# Nanobody variants against a DUF4806 domain-containing protein

The target was a DUF4806 domain-containing protein from Formicidae.

Target sequence: MFNNRLEDINVRRQFMKKMAQFGGDTVAKLVKNIMLETIGYEVAAAYTWTGQKKRLSFKTSKLADTIIAIILKKKDTTTITEVEGCIQEWLRRSGDRKRGLNK

Starting nanobody, numbered sequentially along the chain: QVQLVESGGGLVQAGGSLRLSCAASRSDFSIYTMGWYRQAPGKQRELVADILPLGSAAYADSVKGRFTIARDNAKNTAYLQMNSLKPEDTAVYYCNAEYYGDDTEDLWGQGTQVTVSS

Computed backbone of the complex, before any changes:
């Protein structure tokens, strides 16, 4: 599972270096680009932020923590709460994006 | 200015344990990725463990299962619990905080010596 690979420091550092190359002029755009590259719309449908309605919790994943760390390093005026909010919003709307892209 | 102060190093017999602490002087400690590096004489400094803002830890293969990194954001402190120590763990251990912004500087402590005797 991808989460388990993030326990290896070399794997996580290389992943973070790769993801740091994504652009975005806002926190929301950075979140979108990184989430699409890492889990995509299909896998995103299995998650909610807190794990509601028998879906998986993204908040507790090593991937979520890793994404937060990348964005905090790129955007010096951003808070953890702001990044978390962007991820939560992206997950909430993942069904809409999946419908738009799959149709 | 931000300072990182390591403590908890010393001399220990093989198989023993030590707990390193790294105290930070900044109130925004919670947004840093905290790390421990070590450098033995004549060798390059190596990353041993790090811990992300929400607590996700990663380890080098050489210490996995023996070392545990933790953070206490309320105390602005990161910890490295080192168990089952071996003579090859002998090194100066440095705390590191990765600071965001213009990508110019990580923050480093002055280091603490760990010596493991056989």
């Amino acid at each position: 599972m991808f989460n388990n690979r993030l326990e290896d420091i070399n794997v996580r550092r290389q992943f973070m270096k790769k993801m740091a190359q994504f652009g975005g002029d806002t926190v929301a755009k950075l979140v979108k680009n990184i989430m699409l590259e890492t889990i995509g719309y299909e896998v995103a449908a299995a998650y909610t932020w807190t794990g509601q309605k028998k879906r998986l919790s993204f908040k507790t994943s090593k991937l979520a923590d890793t994404i937060i760390a990348i964005i905090l390093k790129k955007k010096d005026t951003t808070t953890i709460t702001e990044v978390e909010g962007c991820i939560q919003e992206w997950l909430r709307r993942s069904g809409d994006r999946k419908r738009g892209l799959n149709k | 200015q931000v300072q990182l102060v390591e403590s908890g190093g010393g001399l220990v017999q093989a198989g023993g344990s030590l707990r390193l602490s790294c105290a930070a002087s900044r109130s925004d400690f919670s947004i840093y990725t905290m790390g421990w590096y070590r450098q033995a004489p004549g060798k390059q400094r190596e990353l041993v463990a790090d811990i992300l803002p929400l607590g996700s830890a990663a380890y080098a293969d050489s210490v996995k299962g023996r070392f545990t990194i933790a953070r206490d954001n309320a105390k602005n402190t990161a910890y490295l619990q080192m168990n089952s120590l071996k003579p090859e763990d002998t090194a100066v251990y440095y705390c590191n905080a990765e600071y965001y912004g213009d990508d110019t500087e990580d923050l480093w402590g002055q280091g603490t010596q760990v010596t493991v005797s056989s």

Nothing was measured, and all structures and effects on binding are computational predictions.

## 1. D50I

D50I replaced the binder's CDR2 residue Asp50, which lay against target Ile9 and formed salt bridges with target Arg12 and Arg13. Predicted affinity fell sharply from the baseline, the starting design. No reliable complex was obtained, possibly because this design depended on those charge pairs.

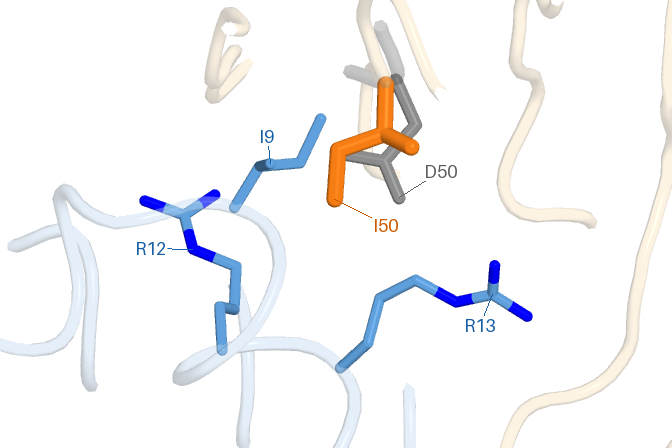
D50I beside target Ile9, Arg12 and Arg13, with the old side chain gray, the new one orange and target residues blue. Each close-up shows one of several predicted models, with close polar atoms joined by dashes; the text goes by what most predictions agree on, which may be fewer bonds.

## 2. D50I+Y99H

D50I was paired with a CDR3 replacement at Tyr99, which had no consistent target contact. Predicted binding was much weaker than the baseline's. The binder's placement was again uncertain, so histidine apparently could not offset the lost aspartate.

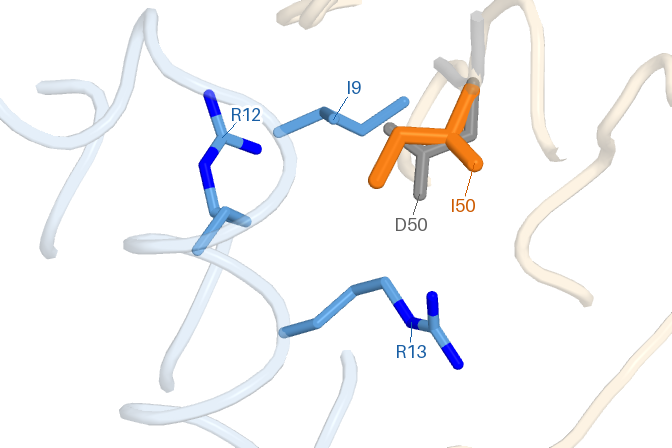
D50I with target Ile9, Arg12 and Arg13.

## 3. Y99H

Alone, Y99H put a smaller, more polar ring at this noncontacting position. Predicted affinity was essentially unchanged, and the baseline was kept. His99 only grazed target Lys73, consistent with a peripheral role.

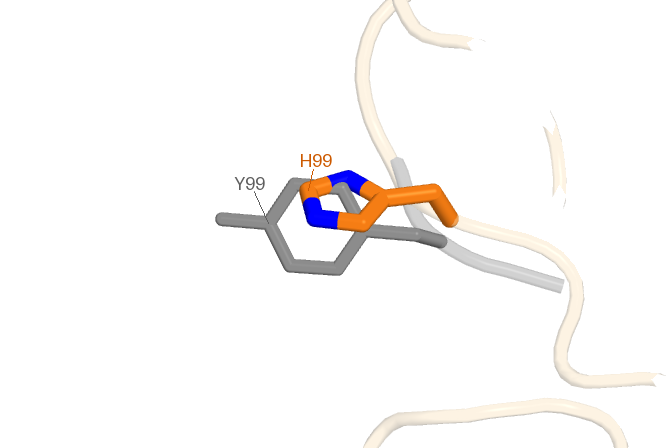
Y99H, with no target residue near enough to draw.

## 4. A58T+Y100W

This variant enlarged CDR2 Ala58, which touched target Glu7 and Ile9, and CDR3 Tyr100, which lay along target Lys73, Lys75 and Asp76. The pair was expected to hurt binding severely. No dependable arrangement emerged, and crowding at either site was plausible.

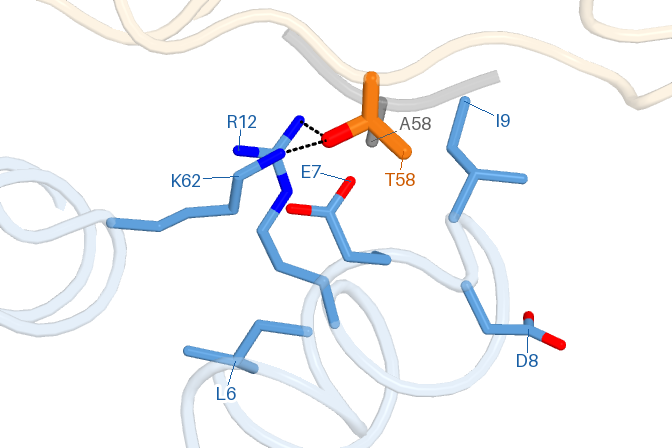
A58T among target Leu6, Glu7, Asp8, Ile9, Arg12 and Lys62.

## 5. D28I

D28I made CDR1 Asp28, which had no lasting target contact, hydrophobic. Predicted affinity was lower than the baseline's. Ile28 also lacked a steady partner, so the contacts did not explain the loss.

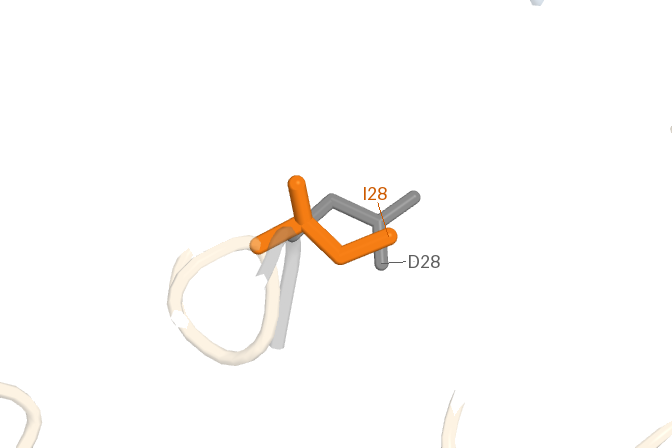
D28I, with no target residue within drawing distance.

## 6. P53W+L54H

Aromatic residues replaced two CDR2 neighbours. Pro53 had rested on target Ala69 and Leu72, while Leu54 touched target Asp65, Ile68 and Ile80 and hydrogen-bonded through its backbone to Asp65. Predicted affinity fell steeply. The complex could not be modelled reliably, perhaps because one or both rings fitted poorly against the target helix.

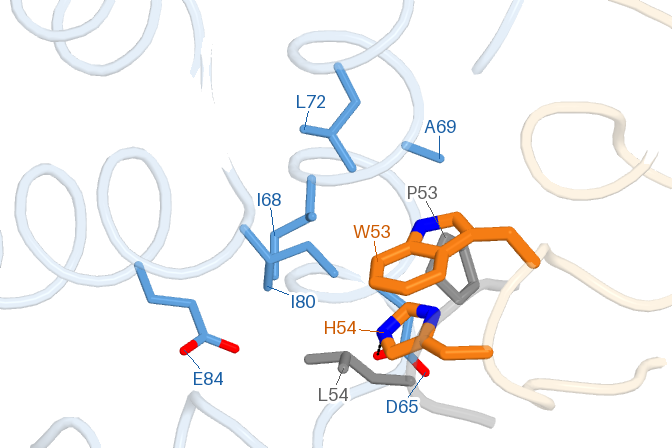
P53W+L54H with target Asp65, Ile68, Ala69, Leu72, Ile80 and Glu84.

## 7. A58T

A58T alone introduced a branched, polar side chain where alanine met target Glu7 and Ile9. It was predicted to weaken binding greatly. No trustworthy pose remained, so this replacement could account for variant 4. Extra bulk may have disturbed the adjacent backbone hydrogen bonds from binder Tyr59 to the same target residues.

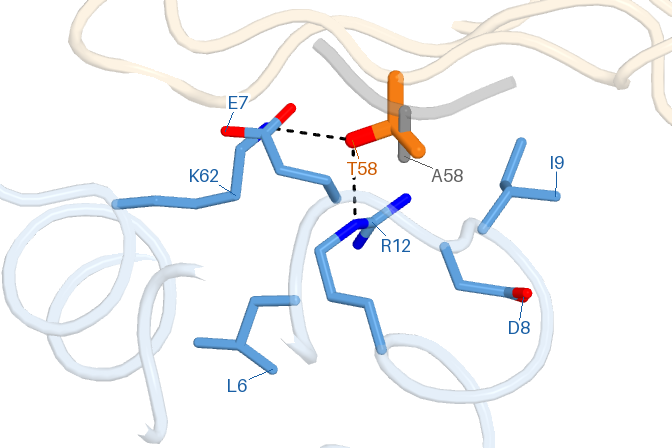
A58T beside target Leu6, Glu7, Asp8, Ile9, Arg12 and Lys62.

## 8. S30G+L54I

Glycine replaced CDR1 Ser30, which only brushed target Ile80, and isoleucine replaced binder Leu54 beside target Asp65, Ile68 and Ile80. Predicted binding was far weaker. The docking was uncertain, and either greater CDR1 flexibility or branching near the CDR2 backbone could have been responsible.

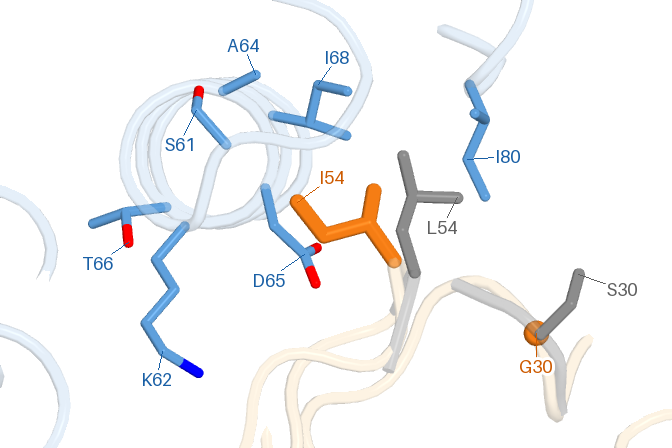
S30G+L54I laid onto the baseline pose, with target Ser61, Lys62, Ala64, Asp65, Thr66, Ile68 and Ile80.

## 9. G55A+A58I

Both replacements enlarged CDR2 residues: Gly55, whose backbone hydrogen-bonded to target Asp65, and Ala58, beside target Glu7 and Ile9. A large fall in predicted affinity followed, with no reliable complex. This fitted limited room at position 58, although losing glycine might also have strained the turn.

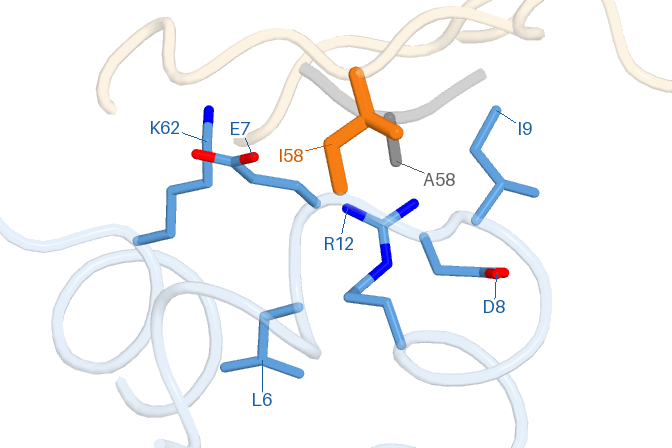
A58I among target Leu6, Glu7, Asp8, Ile9, Arg12 and Lys62.

## 10. D50L+Y100S

This variant removed the Asp50 charge facing target Arg12 and Arg13, and the Tyr100 ring covering target Lys73, Lys75 and Asp76. Predicted affinity was far lower. The binder found no convincing position, and lost salt bridges could not be separated from lost aromatic packing as causes.

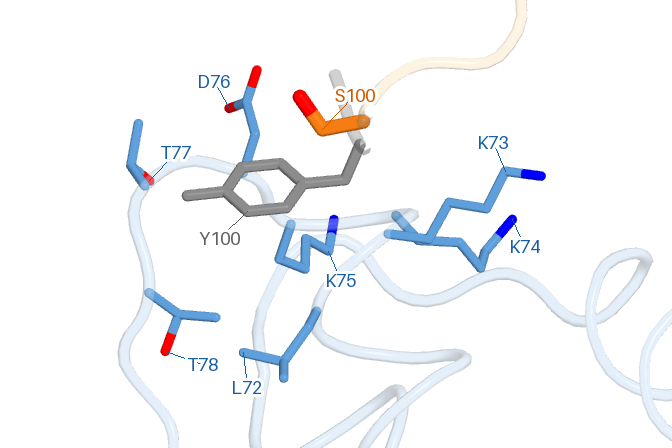
Y100S with the target segment from Leu72 to Thr78.

## 11. L52F+Y100L

Phenylalanine replaced CDR2 Leu52, nestled among target Arg12, Asp65, Thr66 and Ala69, while leucine replaced binder Tyr100 over target Lys73, Lys75 and Asp76. Together they were expected to hurt binding greatly. Without a dependable structure, crowding at position 52 and reduced coverage at position 100 both remained possible.

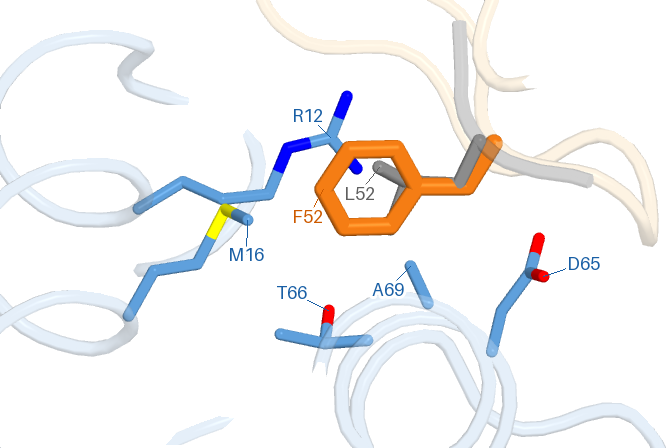
L52F with target Arg12, Met16, Asp65, Thr66 and Ala69.

## 12. D50N

D50N substituted a similarly sized neutral amide for the carboxylate paired with target Arg12 and Arg13. Predicted binding was weaker. Asn50 hydrogen-bonded to Arg12, but both salt bridges disappeared, as did that between binder Glu98 and target Arg13. The retained polar contact may explain why the loss was milder than with isoleucine.

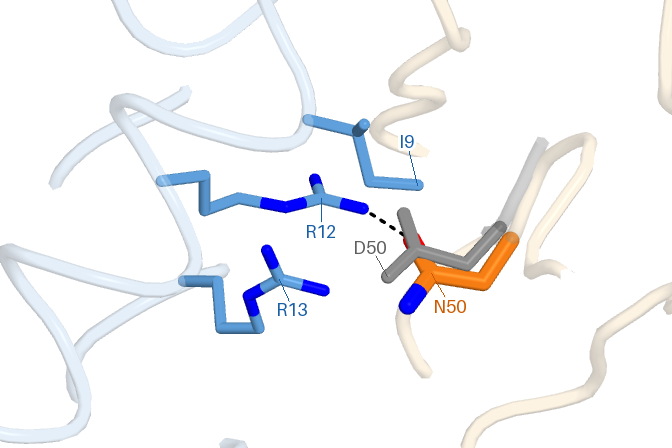
D50N with target Ile9, Arg12 and Arg13.

## 13. I31R+Y99H

Arginine replaced CDR1 Ile31, which touched target Leu72 and Ile80, alongside histidine at the noncontacting binder Tyr99. Predicted affinity rose, and this variant became the baseline.

Arg31 still lay against target Leu72 and hydrogen-bonded to the backbone of target Leu72, Lys75, Asp76 and Thr78. Here a helix gives way to a loop, where exposed carbonyls can accept hydrogen bonds from arginine. Because His99 only skimmed target Lys73 and had been neutral alone, I31R probably supplied the gain.

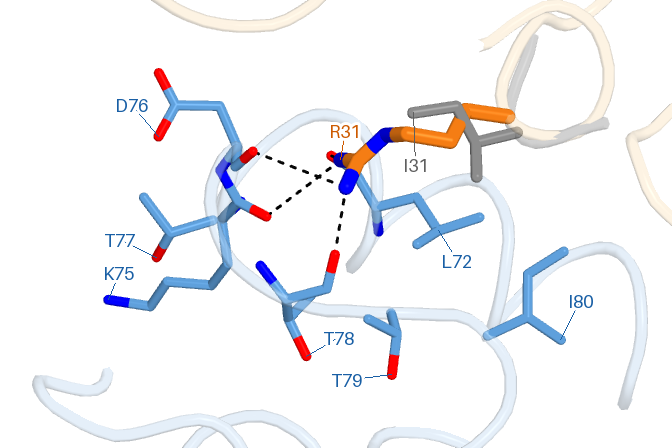
I31R with target Leu72 and Lys75 through Ile80.

## 14. D50I

D50I was applied to the new baseline, in which Asp50 still touched target Ile9 and paired with target Arg12 and Arg13. It was predicted to strengthen binding and was carried forward.

Ile50 kept the Ile9 contact without the salt bridges. Target Arg12 now hydrogen-bonded to the binder's Ser56 side chain instead of its backbone, bonded to the Ala57 backbone and touched Ala58. Binder Leu54 lost contact with target Ile80. The contrast with variants 1 and 2 suggested that Arg31 anchored the complex well enough to permit this rearrangement.

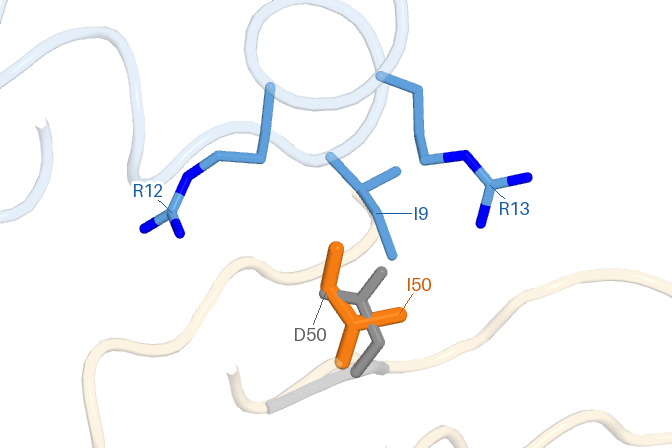
D50I facing target Ile9, Arg12 and Arg13.

## 15. T33I+A57R

This variant changed CDR1 Thr33, in marginal contact with target Ala69, and CDR2 Ala57, whose backbone hydrogen-bonded to target Arg12. Predicted affinity was higher, and both replacements entered the baseline.

Ile33 settled against Ala69, while Arg57 simply retained the backbone bond. Binder Leu54 regained target Ile80 and binder Glu98 packed against target Lys73, although binder Leu52 lost target Arg12. Better hydrophobic packing was a plausible cause, but neither replacement was tested alone.

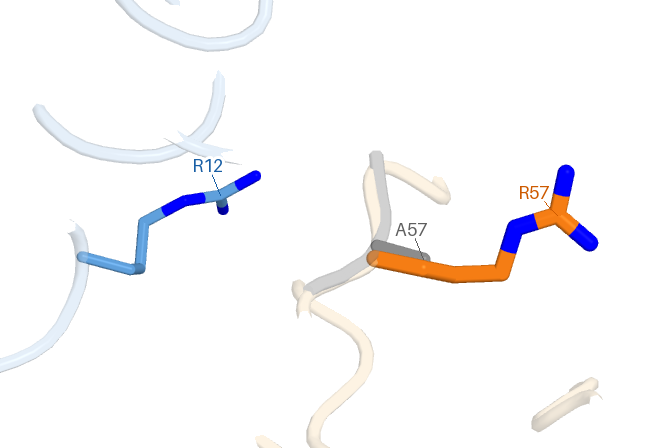
A57R with target Arg12.

## 16. A58L

A58L lengthened the binder side chain now adjoining target Glu7, Ile9 and Arg12. Predicted affinity fell far below the baseline's. Leu58 touched target Glu7 and Lys62 instead. Despite new contacts elsewhere, binder Leu47, Ile50 and Leu52 lost target Arg13, Ile9 and Ala69, respectively, suggesting that the added bulk displaced the interface.

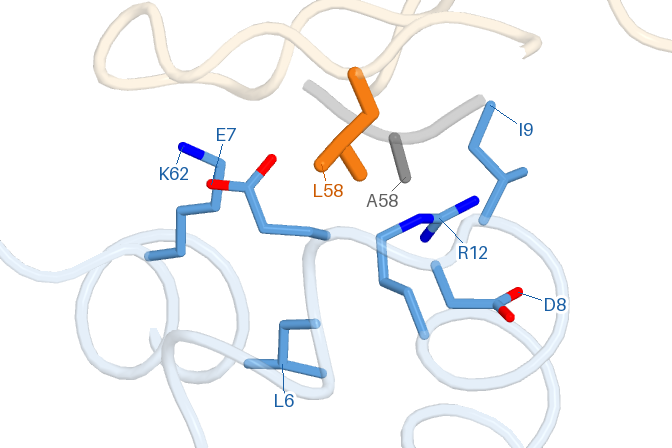
A58L among target Leu6, Glu7, Asp8, Ile9, Arg12 and Lys62.

## Final design and target preferences

Variant 15 was best overall, carrying I31R+T33I+D50I+A57R+Y99H. Its predicted binding was far stronger than the starting design's, and its interface was modelled with confidence.

Final sequence: QVQLVESGGGLVQAGGSLRLSCAASRSDFSRYIMGWYRQAPGKQRELVAIILPLGSRAYADSVKGRFTIARDNAKNTAYLQMNSLKPEDTAVYYCNAEHYGDDTEDLWGQGTQVTVSS

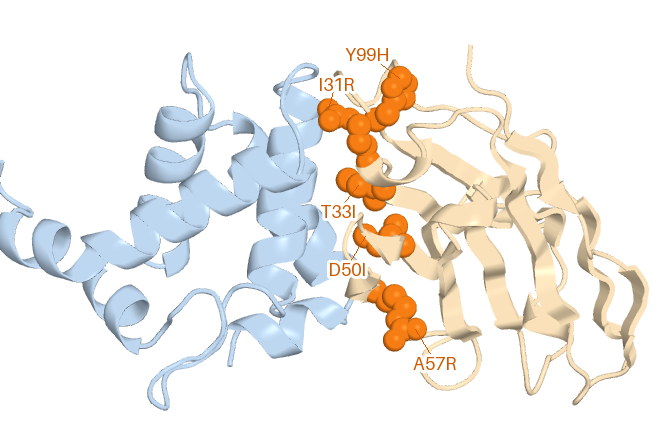
The final complex, with the target pale blue, the binder pale orange and side chains differing from the start as orange spheres.

The predictions favored arginine at binder position 31, reaching the target backbone between Leu72 and Thr78. With it present, isoleucine was preferred at position 50, against target Ile9. Without it, aspartate fared best. Ile33 and Arg57 were favored as a pair.

CDR2 carried much of the modelled interface. Its nonpolar Leu52, Pro53 and Leu54 covered the target helix, Gly55 and Ser56 hydrogen-bonded to target Asp65, and Tyr59 paired with the target backbone. In CDR3, acidic Glu98 and Asp103, aromatic Tyr100 and the Gly101 backbone engaged target Lys73.

The predictions most consistently disfavored enlarging binder Ala58, and also disfavored isoleucine at position 28. Replacements at positions 52 to 55 and 100 fared poorly but were tested only in combinations, so the case for keeping each original residue was less certain.